Designing a nanobody against a DUF5655 domain-containing protein

The target, a DUF5655 domain-containing protein: MDETQTLALLAFFDGRPEEAALARALLGGILLALPETQVQVQKTQITLKHRHVFAALSLPRRSRDRKDHKLTLTLGLAHRLDSPRVDIATEPYPGRWTHHLLVSTPEDLDGQLLAWLQEAYAFAQSKR

The starting nanobody: QVQLVESGGGLVQPGGSLRLSCAASGFTVEDYIMAWFRQAPGKEREGVSWLAPYVDLTTYVDSVKDRFTISRHNANNTVYLQMNMLKPEDTAIYYCAANFNVFNIRSPEAYDYWGQGTQVTVSS

In silico complex, binder last:
């Protein structure tokens, strides 16, 4: 299983070694902090689940962010985050906020981001 | 060729301190999950501490929390385990381990690279 997921991750980032390294660092930190997280590599995103999806990694939509080798981290919460780190926030359903954050370096996975990930993780488990 | 070499073990009295070192060659410690495991006589190898790639995110087994600190020094490609307030129950062979794959890292079976171990004995 772990070798299969590793190969899928490498395939997801074929031709993008900087993005692959960043994703691996982020996943390493997240899985260390939240060890019951289930990771699934899909066509356009890498989902993180705790009963339900609480976060995802993907390539950025904007060309400039892709050229800078950034990743988009998506978080689902019951409320809007009030932070300049949030690139886009939408409320697709009442009480369910989707946040898109651009991540450039492994150091972006700091105490604040980990706290938001922990909250998203708990929110996902509470959903029906 | 990958190699991990532990040092710094020894005999110490209860309440004492030791610092273990794990010098790595053949890979960059910053790129890997780095971990310490230990094995007491007659027991299975157990995880002690883990360090994420690139960031100073660490975790510990409950029995050593607030007493042990894992750290990384990239300039000399070395990982450390600072062990404070040592107890007789900490007596074990301590192993440094590394893995590139970031999945299932709490289990010793997930690790491709191991050191030879260094003995820590806590006895009055």
């Amino acid at each position: 299983m772990d070798e299969t997921q590793t190969l899928a991750l490498l395939a997801f980032f074929d031709g993008r070694p900087e993005e692959a390294a960043l994703a691996r660092a982020l996943l390493g930190g997240i899985l260390l902090a939240l060890p019951e997280t289930q990771v699934q590599v899909q066509k356009t995103q890498i989902t993180l689940k705790h009963r339900h999806v609480f976060a995802a990694l993907s390539l950025p939509r904007r060309s400039r962010d892709r050229k800078d080798h950034k990743l988009t981290l998506t978080l689902g919460l019951a409320h809007r985050l009030d932070s300049p780190r949030v690139d886009i926030a939408t409320e697709p359903y009442p009480g369910r906020w989707t946040h898109h954050l651009l991540v450039s370096t492994p150091e972006d996975l700091d105490g604040q981001l980990l706290a938001w990930l922990q909250e998203a993780y708990a929110f996902a488990q509470s959903k029906r | 060729q990958v190699q991990l070499v532990e040092s710094g073990g020894g005999l110490v009295q209860p309440g004492g301190s030791l610092r273990l070192s794990c010098a790595a060659s053949g890979f960059t410690v910053e790129d890997y999950i780095m971990a310490w495991f230990r094995q007491a006589p007659g027991k299975e190898r157990e995880g002690v501490s883990w360090l994420a790639p690139y960031v100073d995110l660490t975790t510990y087994v409950d029995s050593v929390k607030d007493r042990f600190t894992i750290s990384r020094h990239n300039a000399n490609n070395t990982v450390y385990l600072q062990m404070n307030m040592l107890k007789p129950e900490d007596t074990a062979i301590y192993y440094c381990a590394a893995n590139f794959n970031v999945f299932n890292i709490r289990s010793p079976e997930a690790y491709d690279y191991w050191g030879q171990g260094t003995q820590v004995t806590v006895s009055s």

The site is mostly helical. The binder's CDR2 lies over target A25, G29, L32 and P106, while CDR3 covers target R24, L27, G28 and L31 and reaches D2, Q5 and T6 near the N-terminus. Numbering is sequential along each chain and follows no antibody scheme. All structures and binding outcomes here are computed predictions, not measurements. Each trial edits the best design so far, called the template, and is compared with it.

1. If the binder is given V55K, it is predicted to bind far worse. In CDR2, V55 rests against target P106, and the lysine variant cannot be placed reliably. A long, charged side chain probably suits this nonpolar contact poorly.

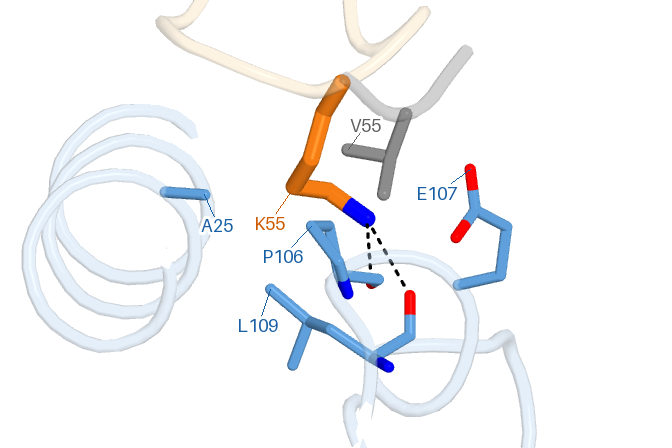
V55K beside target P106 and E107, with the old side chain gray, the new one orange and target residues blue. Here and below, any dashes link polar atoms that lie close in one sampled model; the discussion ignores those that don't recur across predictions.

2. A first look at F103M predicts weaker binding. In CDR3, F103 lies against target D2, Q5, L31 and V39, and no dependable binding arrangement emerges with methionine. A flexible chain may be a poor substitute for a broad ring.

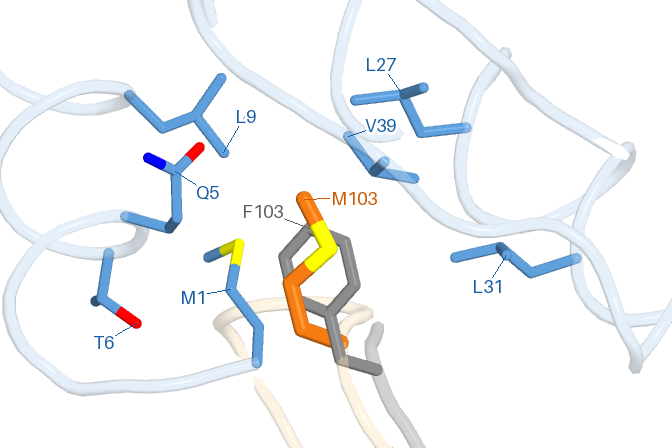
F103M near target Q5, L31 and V39.

3. With I33T, L57W and N101Y present, the binder's hold is expected to loosen greatly. Binder I33 grazes target G28, binder L57 meets target G29, L32 and L114, and binder N101 hydrogen-bonds to target T6. The variant's placement is uncertain. Its larger rings might crowd the interface, but no single edit can be blamed.

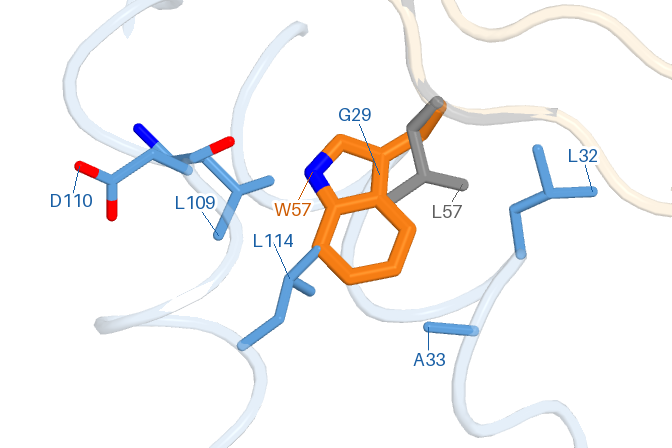
L57W overlaid on the template's pose, near target G29, L32 and L114.

4. Given I105P, the binder is predicted to bind far better. In CDR3, I105 contacts target L32, whereas proline contacts both L31 and L32. Binder I33 also settles against target G28 and L32, and binder P53 against target A25. Binder F103 and N104 lose their packing against target D2, and F103 leaves target L31. Proline may stiffen the loop in a shape that fits the helix. This variant becomes the template.

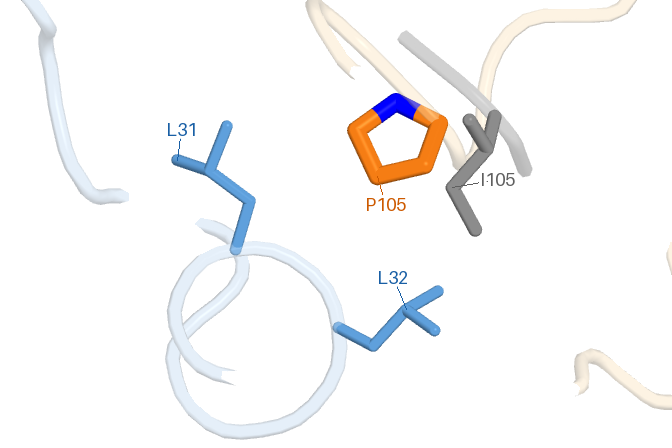
I105P beside target L31 and L32.

5. L51E appears to hurt predicted binding badly. In CDR2, L51 only brushes target L32, yet the variant finds no reliable fit. So light a contact does not explain the loss, though a charge here might disturb the binder's own packing.

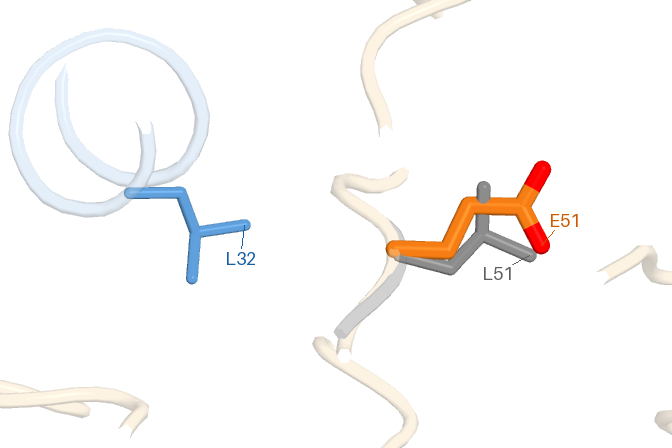
L51E overlaid on the template's pose, near target L32.

6. Provided R106K is present, the modelled hold loosens sharply. In CDR3, R106 hydrogen-bonds to the backbone of target L32 and leans on target P35. Lysine keeps the charge and the P35 contact but loses the bond, suggesting that positive charge alone is not enough.

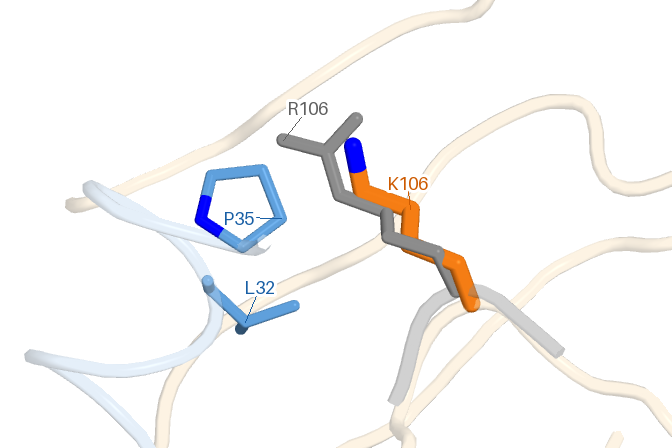
R106K beside target L32 and P35.

7. If the binder carries F100M, it is expected to bind much worse. In CDR3, F100 lies against target R24 and shares a backbone hydrogen bond with it. Methionine scarcely reaches R24, and binder I33, L57 and F103 lose contact with target L32, L114 and L9, respectively. The ring may help seat the wider interface.

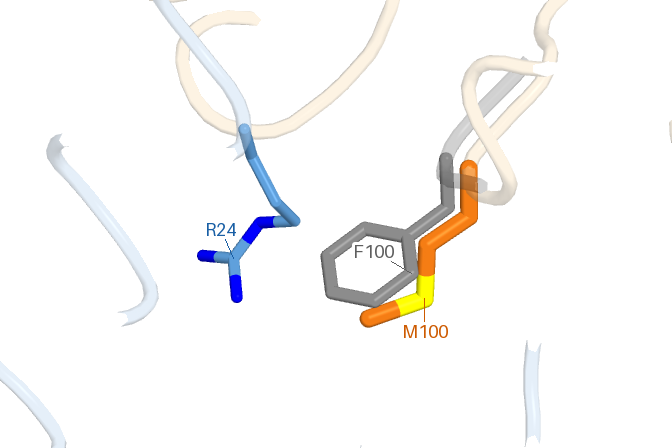
F100M beside target R24.

8. Together, L51N, F100Y and R106Y seem to hurt predicted binding severely. In the template, these positions respectively skim target L32, engage target R24, and contact target L32 and P35. The variant has no trustworthy placement, so the edits' effects cannot be separated.

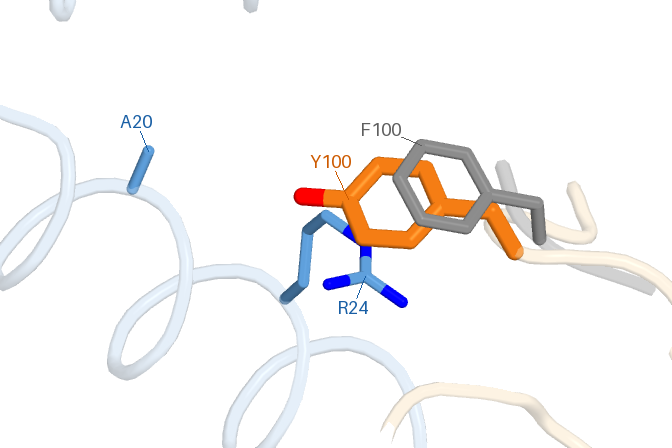
F100Y overlaid on the template's pose, near target A20 and R24.

9. With I33L, N104K and R106Y present, the hold is predicted to tighten. Binder Y106 keeps arginine's hydrogen bond to the target L32 backbone and its contact with P35, and adds packing against L32. In CDR1, L33 keeps target L32 but leaves G28. Binder K104 loses asparagine's hydrogen bond to target D2 and has no steady partner. Tyrosine's pairing of a ring with a hydrogen-bond donor plausibly suits this patch, although its contribution is not isolated. All three edits enter the template.

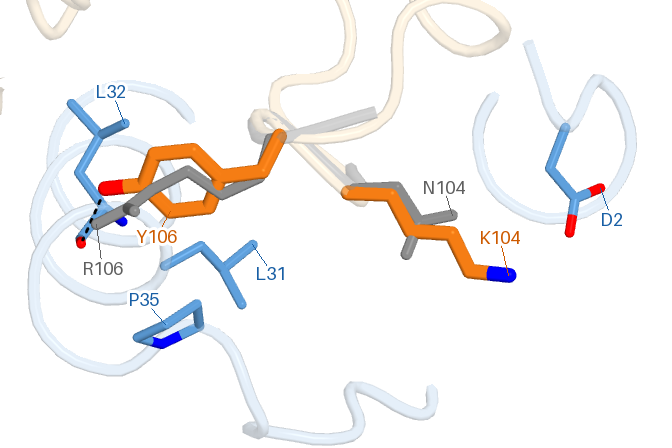
R106Y and N104K with target D2, L32 and P35.

10. Given P53K, L57Y and F103V, the binder is predicted to bind far worse. Binder P53 skims target R24, A25 and G28, binder L57 covers target G29 and L32, and binder F103 meets target Q5, L9 and V39. The variant cannot be positioned with confidence. Added bulk against the helix, loss of the F103 ring, or both could be responsible.

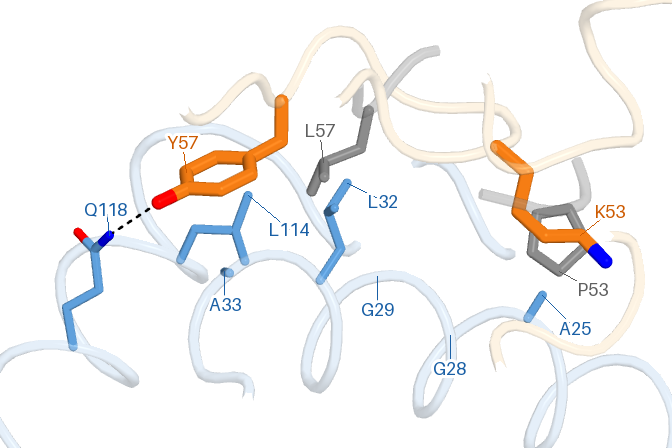
L57Y and P53K near target A25, G28, G29 and L32.

11. The combination of L33M, L51Y and Y106F looks very damaging to predicted binding. All three template residues touch target L32, binder L51 only lightly. Phenylalanine lacks the hydroxyl with which tyrosine can bond to the target backbone, but with three edits and no reliable complex, the cause stays open.

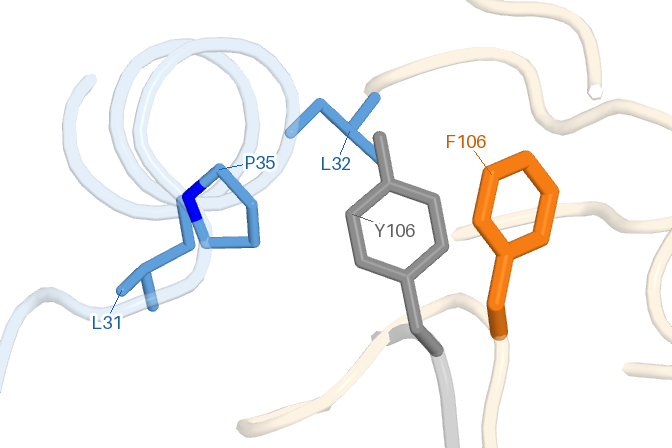
Y106F overlaid on the template's pose, near target L31, L32 and P35.

12. Provided D31W, L33N and A52Y are present, the computed hold loosens greatly. Binder D31 shares a backbone hydrogen bond with target R24, binder L33 contacts target L32, and binder A52 just reaches target G28, G29 and L32. No convincing fit emerges for the variant. Crowding by the rings and a polar group beside target L32 are both possible causes.

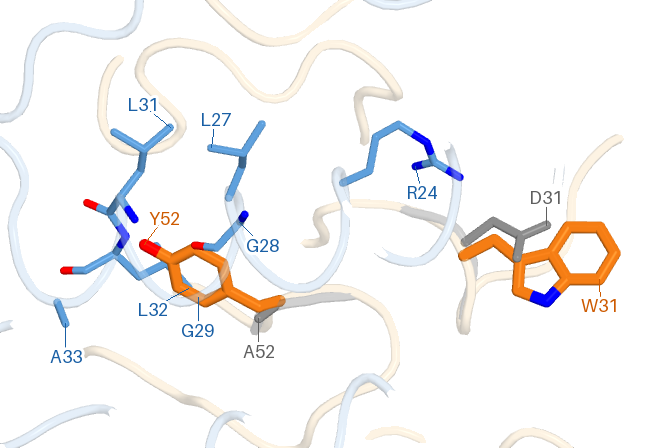
A52Y and D31W overlaid on the template's pose, near target R24, G28 and L32.

13. If the binder is given V55F, it is expected to bind much worse. Phenylalanine trades valine's contact with target P106 for target G29 and L109, while binder P53 regains target A25. Taken with V55K, this suggests that a compact side chain against target P106 is worth more than extra reach.

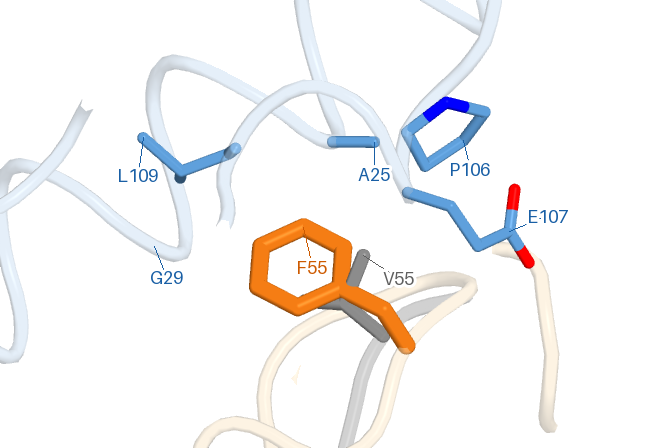
V55F among target G29, P106 and L109.

14. Y54G seems to help predicted binding. In CDR2, Y54 lies against target A21, A25 and P106, whereas glycine only grazes A25, P106 and E107. Elsewhere, binder N101 stops packing against target T6 and gains a hydrogen bond to the backbone of target D2. The local contacts do not explain the gain, but removing the ring may let the binder settle differently. G54 joins the template.

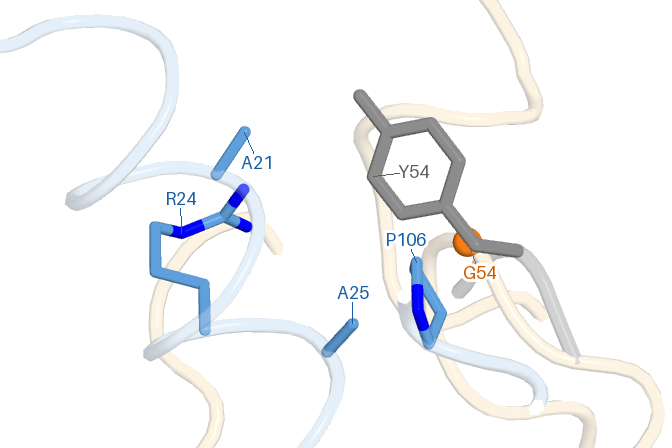
Y54G near target A21, A25 and P106.

15. With N101D present, the hold is expected to loosen. Binder N101 touches target D2 and bonds to its backbone, while aspartate only brushes target M1, D2, E3 and T6. Binder D112 gains target M1, but binder F103 loses target L9. Aspartate lacks asparagine's side-chain donor, and the target's nearby acidic residues may repel it.

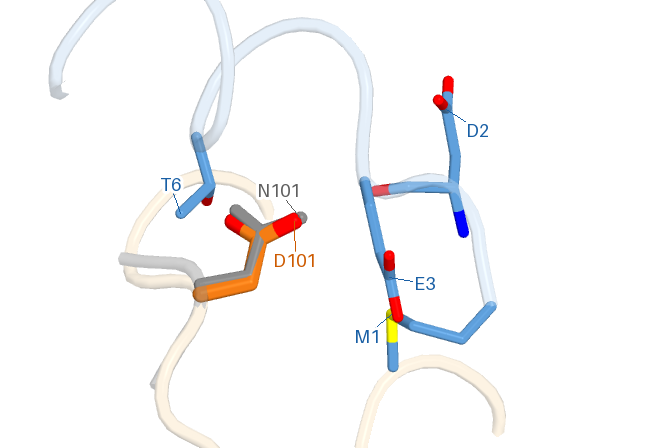
N101D beside target D2, E3 and T6.

16. Given F103V alone, the binder is predicted to bind worse. Binder F103 spans target Q5, T6, L9 and V39, whereas valine makes only glancing contact with target M1, T6 and L31. Binder N101 and V102 gain packing against target T6 and R24, respectively, but the hydrogen bonds from binder F100 to target R24 and binder N101 to target D2 disappear. As with methionine, hydrophobicity without the ring seems insufficient.

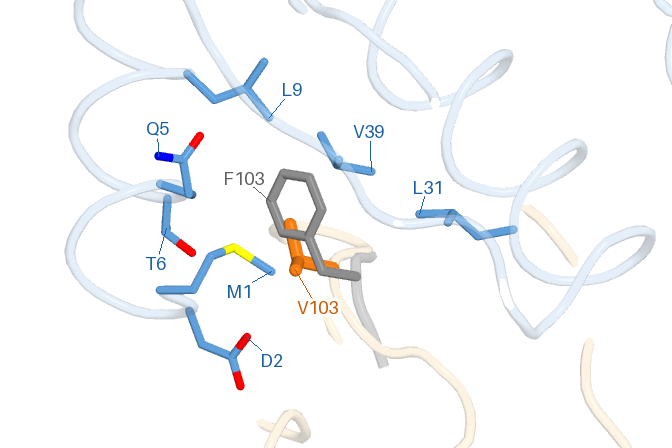
F103V near target Q5, T6, L9 and V39.

17. On its own, L33M appears to hurt predicted binding. Methionine keeps leucine's contact with target L32 and adds G28, but binder F103 loses target L9. The local gain may come at the cost of CDR3's fit.

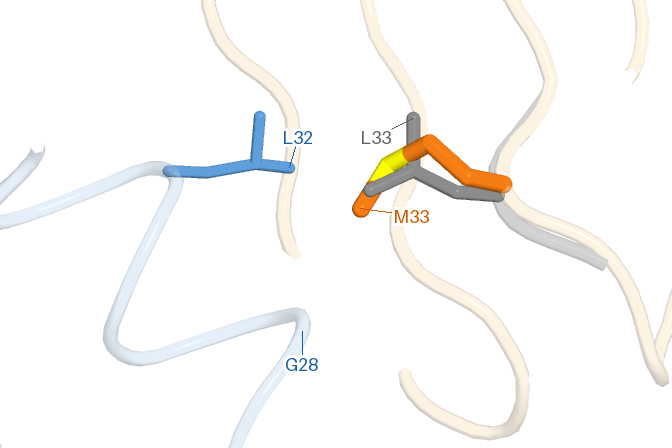
L33M beside target G28 and L32.

The best design is the template from trial 14, carrying I33L, Y54G, N104K, I105P and R106Y. Its interface is modelled with confidence, and it is predicted to bind far better than the starting nanobody.

Its sequence: QVQLVESGGGLVQPGGSLRLSCAASGFTVEDYLMAWFRQAPGKEREGVSWLAPGVDLTTYVDSVKDRFTISRHNANNTVYLQMNMLKPEDTAIYYCAANFNVFKPYSPEAYDYWGQGTQVTVSS

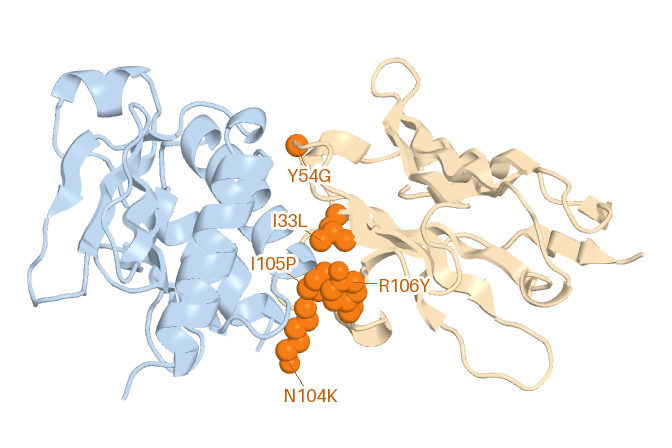
The whole final complex, with the target pale blue, the binder pale orange and side chains that differ from the start as orange spheres.

The predictions favor a largely nonpolar cluster around target L32, supplied by binder L33, W50, L57, T59, P105 and Y106. Proline at binder position 105 gives the largest predicted gain from a single edit. Binder position 106 appears to need a side chain that can hydrogen-bond to the target L32 backbone, as arginine and tyrosine do.

Elsewhere in CDR3, the predictions favor phenylalanine at 100 against target R24, phenylalanine at 103 against target Q5, T6, L9 and V39, and neutral asparagine at 101 beside target D2. In CDR2 they favor glycine over tyrosine at 54 and compact valine at 55 against target P106.

The binder changes they disfavor are trading either phenylalanine for an aliphatic chain, putting an acid at 51 or 101, enlarging 55, and using methionine at 33 or lysine at 106.